# Fitting a nanobody to Arthrobacter Wag31

This mostly helical site on Wag31, a cell wall synthesis protein from Arthrobacter, places a cluster of aspartates beside a hydrophobic patch. A binder covering both must bury nonpolar surface while giving the carboxylates partners in place of water.

Target sequence: MRSSDISEVKFQPTRFREGYNVLEVDAFLDVAENALREWEAGRAGQLLSDDVIKQSFSATRFRDGYDQDQVDDFLNKVMFALRGYEKNTTKY

Starting nanobody: QVQLVESGGGLVQAEGSLRLSCLVSGDVSDVLAQGWYRQAPGKQREFVARILGSGSISYADSVRGRFTISKDNSKKTLYLQMGSLQPEDTAVYYCRLLAFGSYWGQGTQVTVSS

The predicted pose of the binder on its target:
Amino acid sequence: MRSSDISEVKFQPTRFREGYNVLEVDAFLDVAENALREWEAGRAGQLLSDDVIKQSFSATRFRDGYDQDQVDDFLNKVMFALRGYEKNTTKY
Amino acid sequence: QVQLVESGGGLVQAEGSLRLSCLVSGDVSDVLAQGWYRQAPGKQREFVARILGSGSISYADSVRGRFTISKDNSKKTLYLQMGSLQPEDTAVYYCRLLAFGSYWGQGTQVTVSS
């Protein structure tokens, strides 16, 4: 997965079931995209795979939200990509 | 290798209870999410319950108040306590694990007779 995949991702909206808050997901994805872009350019990104695991989003009901399974599936891919960069980086 | 094995399914009368278990085997690091899904005959698989690595829990509206998801990390087991079961809860129940990969169990049949 690459930083451009984050800018292109689309999630199904939720209307009559629980979803993730759109603004919170979008804000987190902006952070993740920037971190991946930095790693791709050979610089250390500011987001780690553990940060993805600890992230939570407010639930929405009967208003604009993102499909939770689609977001979780996508964040799993983001987590995997970040982990790959972390393993290849020497820590000091 | 990560494997998920569900157990605890069976035949139960309406208003009955069952507890499903999902044993996670293999080396698993950093779990993003664990959950239960179900598929009734002729229907698409649907979400039932989820617990995130953060500890946040979600339920499908159709099971809220009747089902409880929990986990025991020391036993590497995810649970689904199902109460007030109705015939429409009849399905194959699958556990799912998101941890650098997406893993599914083989499913356990739950049949609720009227």
């Amino acid at each position: 997965m690459r930083s451009s995949d984050i800018s292109e991702v689309k999630f199904q909206p939720t209307r009559f079931r629980e979803g993730y808050n759109v603004l919170e997901v979008d804000a987190f994805l902006d952070v993740a995209e920037n971190a991946l872009r930095e790693w791709e350019a050979g610089r250390a990104g500011q987001l780690l795979s553990d940060d993805v695991i600890k992230q939570s989003f407010s639930a929405t009901r009967f208003r604009d939200g993102y499909d939770q399974d689609q977001v979780d599936d996508f964040l799993n891919k983001v987590m995997f990509a970040l982990r790959g960069y972390e393993k290849n980086t020497t820590k000091y | 290798q990560v494997q998920l094995v569900e157990s605890g399914g069976g035949l139960v009368q309406a208003e009955g209870s069952l507890r499903l278990s999902c044993l996670v085997s293999g080396d698993v690091s950093d779990v993003l999410a664990q959950g239960w899904y179900r598929q009734a005959p002729g229907k698409q698989r649907e979400f039932v319950a989820r617990i995130l690595g953060s500890g946040s829990i979600s339920y499908a509206d159709s099971v809220r108040g009747r089902f409880t998801i929990s986990k025991d990390n020391s036993k590497k087991t995810l649970y689904l306590q199902m109460g007030s079961l109705q015939p429409e809860d009849t399905a194959v129940y699958y556990c799912r694990l998101l941890a650098f990969g997406s893993y599914w169990g083989q499913g356990t049949q739950v049949t609720v007779s009227s």

All structures and binding effects here are computed, not measured. Numbering runs sequentially along each chain, without an antibody scheme.

Initially, the binder's Arg50 and Arg96 meet the aspartates, while its Leu32 and Phe100 cover the hydrophobic patch. Each step makes one substitution in the template, the best design so far.

## Step 1: Phe100→Val

Phe100→Val seems to diminish predicted affinity. In CDR3, phenylalanine rests against the target's Met79, Phe80 and Arg83, and its backbone hydrogen-bonds to Asn76. The valine variant cannot be placed reliably, but its short side chain probably covers less of this surface. The template keeps phenylalanine.

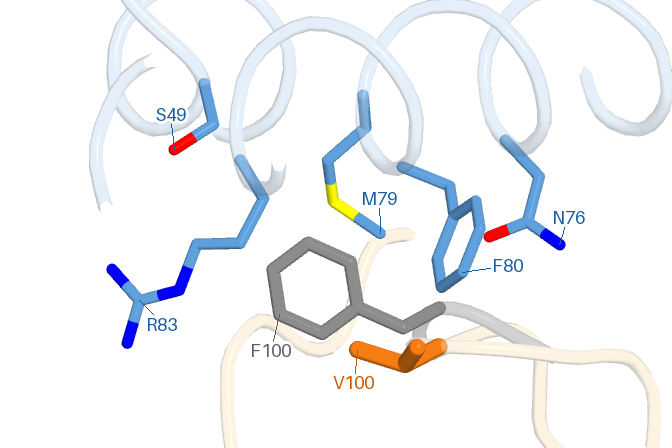
Phe100→Val, with the old side chain gray, the new one orange, and target residues including Met79, Phe80 and Arg83 blue. Each close-up shows one of several predicted models, with close polar atoms joined by dashes; only those that persist from model to model count as bonds in the text.

## Step 2: Ser56→Asp

If the binder undergoes Ser56→Asp, its complex is expected to form less readily. This CDR2 serine only grazes the target's own Ser56. The variant's position is uncertain, so contacts do not explain the loss. Serine stays.

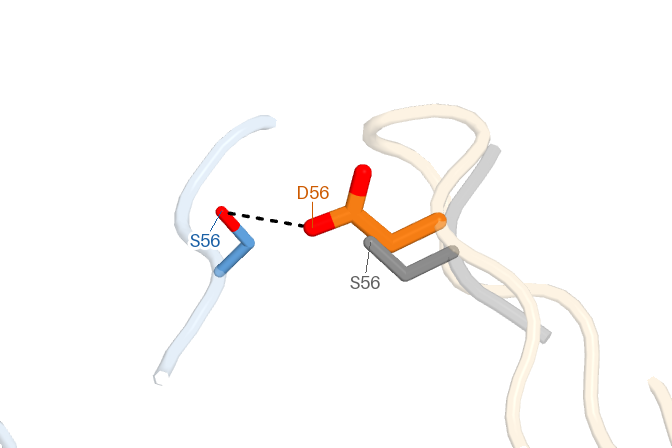
Binder Ser56→Asp beside the target's Ser56.

## Step 3: Arg50→His

With Arg50→His, computed binding deteriorates sharply relative to the template. This CDR2 arginine forms salt bridges with target Asp69 and Asp72 and a hydrogen bond with Gln68. No dependable pose emerges for histidine, which is shorter, mostly neutral and unlikely to sustain that network. Arginine is retained.

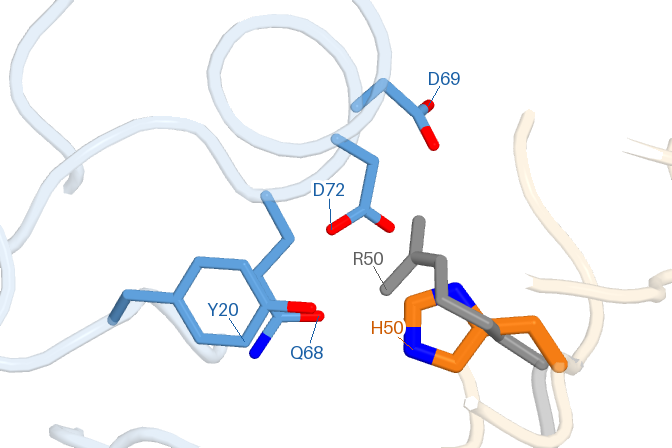
Arg50→His laid onto the template's pose, near target Gln68, Asp69 and Asp72.

## Step 4: Ser54→Gly

Ser54→Gly seems to leave predicted affinity intact. The CDR2 serine lies against target Lys54, whereas glycine makes a backbone-to-backbone hydrogen bond with target Ile53. One contact may offset the other, and the template is unchanged.

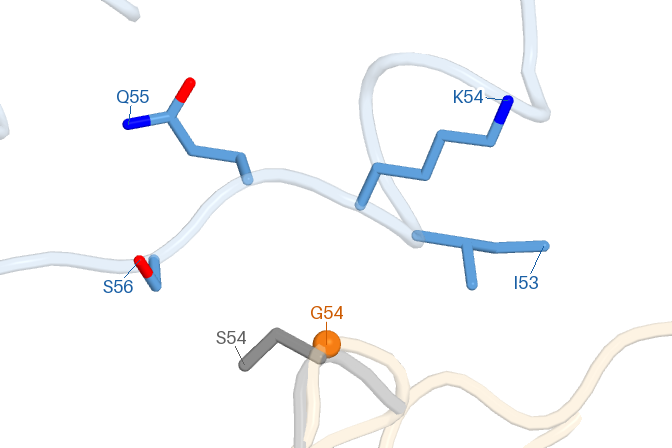
Ser54→Gly with target Ile53, Lys54, Gln55 and Ser56.

## Step 5: Ser58→Pro

After Ser58→Pro, the complex is predicted to form less readily. Ser58, in CDR2, brushes target Glu18 and Gln68. Proline restricts the backbone and removes its amide hydrogen, which may distort this segment, although the variant's placement is too uncertain to tell. Serine remains.

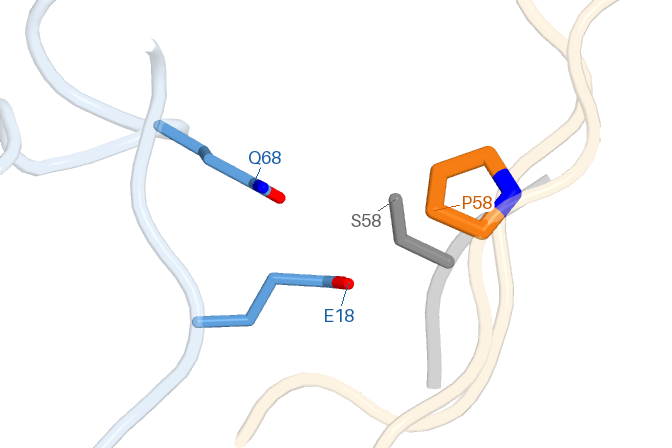
Ser58→Pro near target Glu18 and Gln68.

## Step 6: Leu32→Pro

For Leu32→Pro, modelled binding deteriorates. This CDR1 leucine nestles among target Val52, Leu75, Asn76 and Met79. Proline yields no trustworthy pose; it probably lacks the reach to fill this space and may bend the loop. The substitution is dropped.

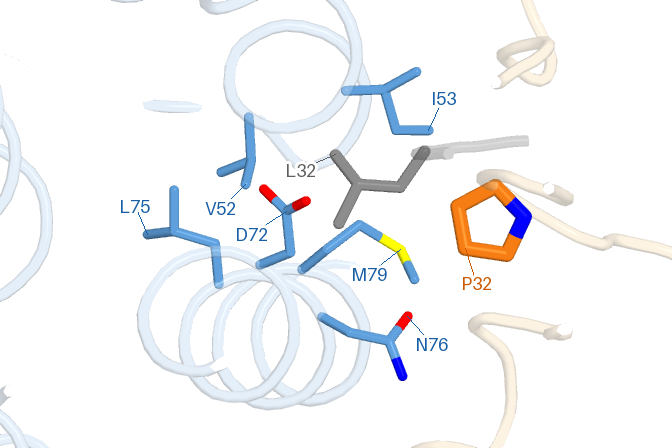
Leu32→Pro facing target Val52, Leu75, Asn76 and Met79.

## Step 7: Leu32→Met

Leu32→Met appears to preserve computed affinity. Methionine keeps leucine's partners and adds target Ile53, while the binder's Phe100 loses its packing against target Arg83. A flexible hydrophobic chain apparently serves about as well, and the template keeps leucine.

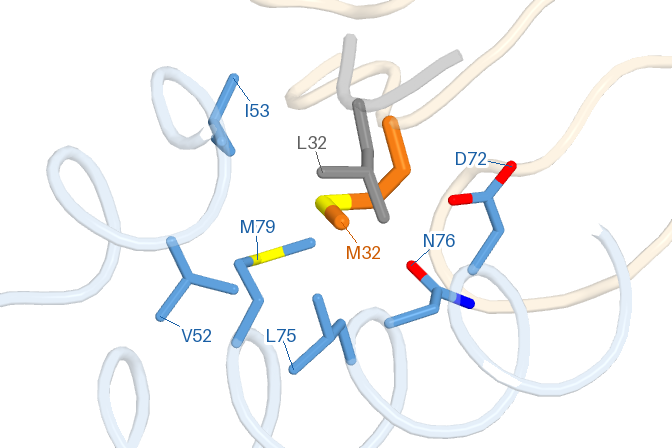
Leu32→Met among target Val52, Ile53, Leu75 and Met79.

## Step 8: Arg50→Val

If the binder takes Arg50→Val, its complex is expected to form far less readily. Valine has neither the charge nor the length to replace arginine's salt bridges to target Asp69 and Asp72. That is the likely cause, though the variant's geometry is unresolved. Arginine stays.

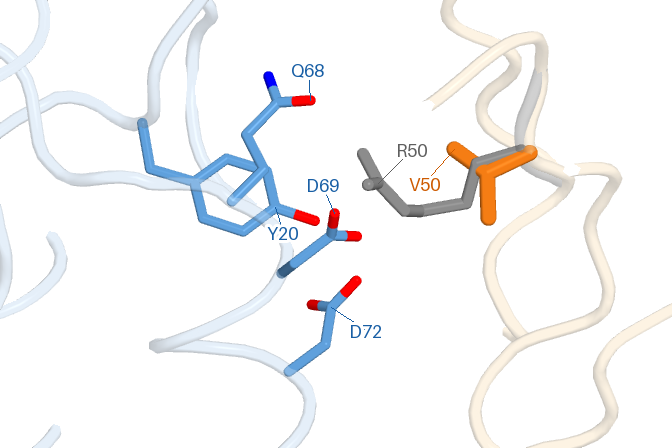
Arg50→Val overlaid on the template's pose, with target Tyr20, Gln68, Asp69 and Asp72.

## Step 9: Ala99→Ser

With Ala99→Ser, predicted binding improves. Both residues make only glancing contact from CDR3 with target Asn76 and Met79, so the contacts do not reveal what the added hydroxyl contributes. Ser99 enters the template.

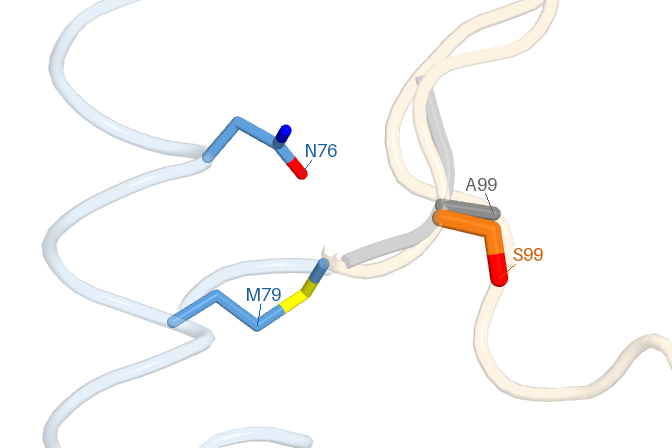
Ala99→Ser beside target Asn76 and Met79.

## Step 10: Ser29→Lys

Ser29→Lys seems to enhance modelled affinity. Neither residue at this CDR1 position contacts the target consistently. The added positive charge might act at a distance or influence the loop, but no direct contact accounts for the gain. Lys29 is carried forward.

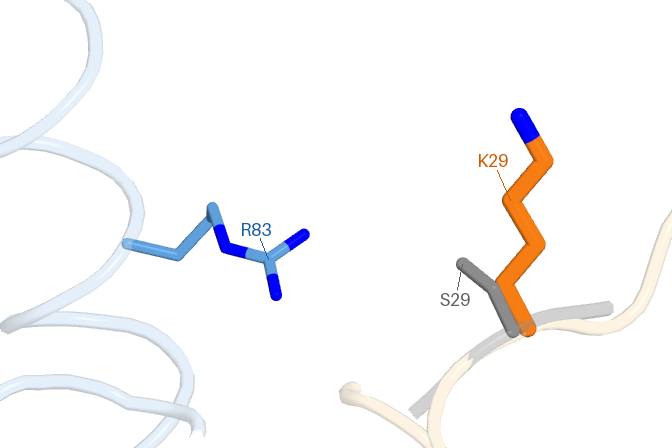
Ser29→Lys with target Arg83.

## Step 11: Leu32→Gln

After Leu32→Gln, the complex is predicted to form far less readily. The variant has no reliable pose, but burying a polar amide against target Val52, Leu75 and Met79 would be costly. Since similarly sized methionine is tolerated, polarity is the likelier problem than size. Leucine remains.

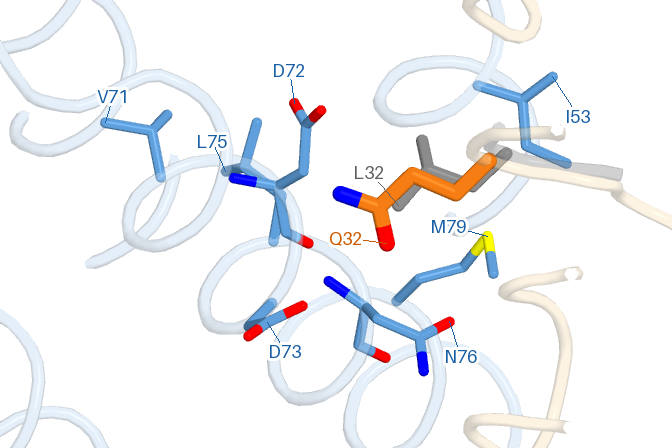
Leu32→Gln laid onto the template's pose, near target Ile53, Leu75 and Met79.

## Step 12: Gly53→Val

For Gly53→Val, computed binding deteriorates greatly. This CDR2 glycine skims target Ile53. Valine may crowd that approach or resist a backbone shape that glycine allows; its uncertain placement leaves both possibilities open. Glycine is kept.

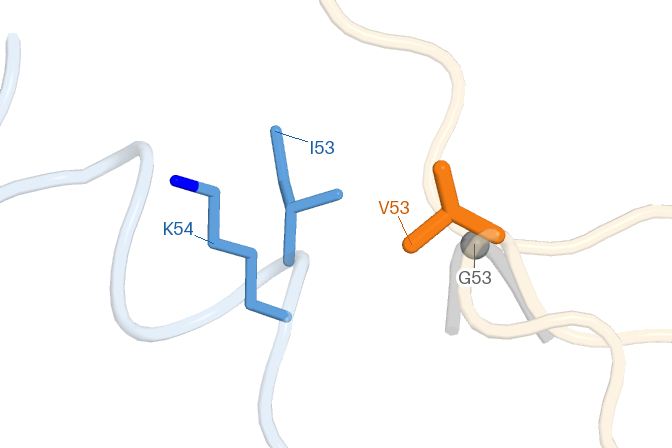
Gly53→Val superimposed on the template's pose, beside target Ile53 and Lys54.

## Step 13: Ser56→Tyr

Ser56→Tyr appears to diminish predicted affinity. A faint contact with target Ser56 gives way to a faint one with target Ala59. The large ring gains no substantial packing, though this alone does not explain the decline. The template retains serine.

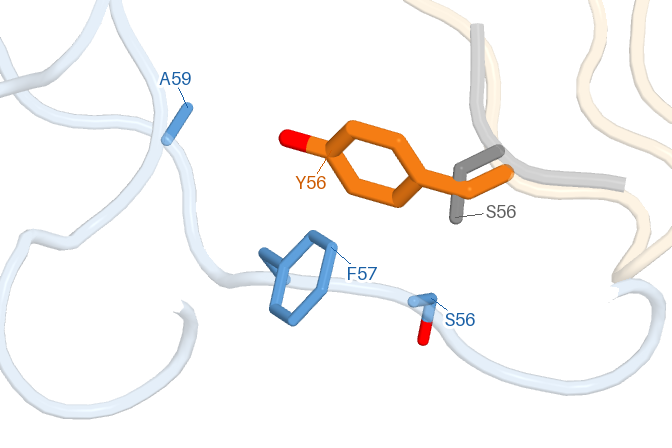
Binder Ser56→Tyr near target Ser56, Phe57 and Ala59.

## Step 14: Phe100→Tyr

If the binder undergoes Phe100→Tyr, its complex is expected to form more readily. Tyrosine preserves the packing against target Met79, Phe80 and Arg83 and the backbone hydrogen bond to Asn76. Elsewhere, binder Asp30 loses both an unfavorable approach to target Asp50 and a salt bridge it makes in the template with target Arg83. These opposing changes leave the source of the gain unclear. Tyr100 joins the template.

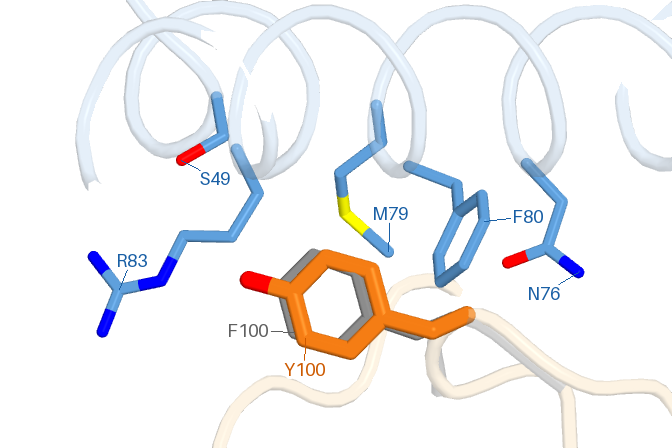
Phe100→Tyr with target Asn76, Met79, Phe80 and Arg83.

## Step 15: Leu52→Met

With Leu52→Met, modelled binding improves. The CDR2 leucine only brushes target Tyr20 and Asp72, whereas methionine settles against Asp72. Its unbranched chain may adapt more closely to the edge of the acidic cluster. Met52 is adopted.

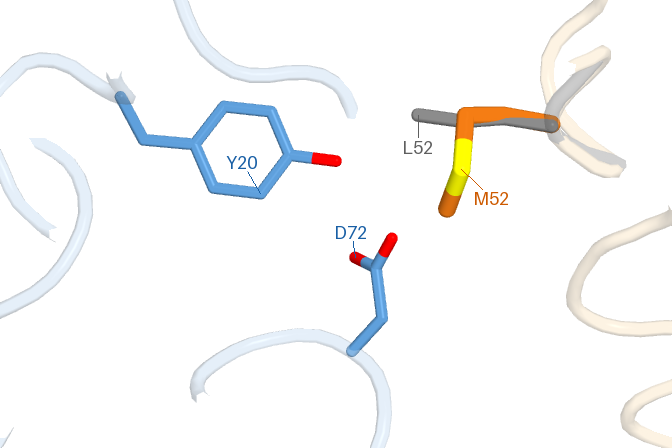
Leu52→Met beside target Tyr20 and Asp72.

## Step 16: Arg50→Phe

Arg50→Phe seems to diminish computed affinity severely. No convincing pose is found, and a neutral ring cannot form salt bridges with target Asp69 and Asp72. Together with histidine and valine, this suggests that bulk cannot replace a long, positively charged side chain. Arginine stays.

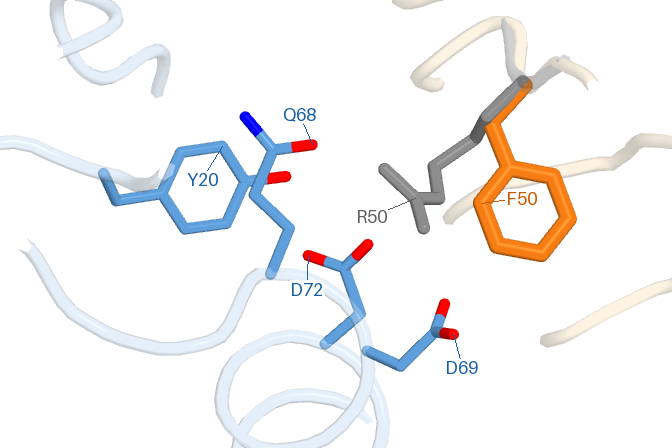
Arg50→Phe overlaid on the template's pose, facing target Gln68, Asp69 and Asp72.

## Step 17: Ser102→Asp

After Ser102→Asp, the complex is predicted to form about as readily. The CDR3 serine lightly touches target Asn76, while aspartate sits near the like charge of target Asp73. Any repulsion appears small or compensated. The template is unchanged.

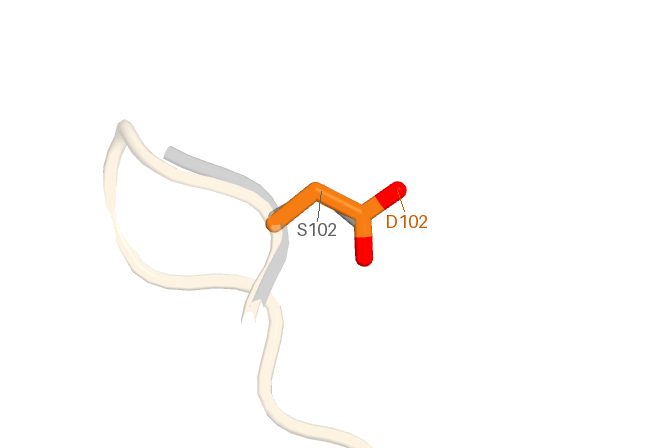
Ser102→Asp, with no target residue close enough to be drawn.

## The resulting design

The best design carries Ser29→Lys/Leu52→Met/Ala99→Ser/Phe100→Tyr. It is predicted to bind far better than the starting nanobody, and its interface is modelled with confidence.

Final sequence: QVQLVESGGGLVQAEGSLRLSCLVSGDVKDVLAQGWYRQAPGKQREFVARIMGSGSISYADSVRGRFTISKDNSKKTLYLQMGSLQPEDTAVYYCRLLSYGSYWGQGTQVTVSS

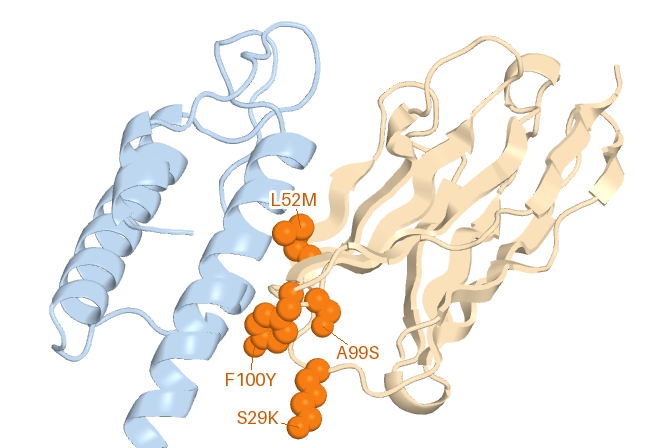
The final complex, with the target pale blue, the binder pale orange and the substituted side chains as orange spheres.

## What this target wants

At the acidic cluster, the predictions favor long, positive side chains: binder Arg50 for target Asp69 and Asp72, supported by the untested binder residues Arg96 and Tyr37, which meet target Asp73 and Asp69 respectively. Flexible methionine suits binder position 52 alongside them.

At the hydrophobic patch, they favor leucine or methionine at binder position 32 and an aromatic ring at 100, preferably tyrosine. The binder's Lys29 and Ser99 are also preferred, for reasons the contacts leave open.

In the binder, the predictions argue against removing the charge at 50, placing glutamine or proline at 32, and shrinking 100 to valine. They also favor keeping CDR2 compact where it grazes the target, with glycine over valine at 53, serine over aspartate or tyrosine at 56, and serine over proline at 58.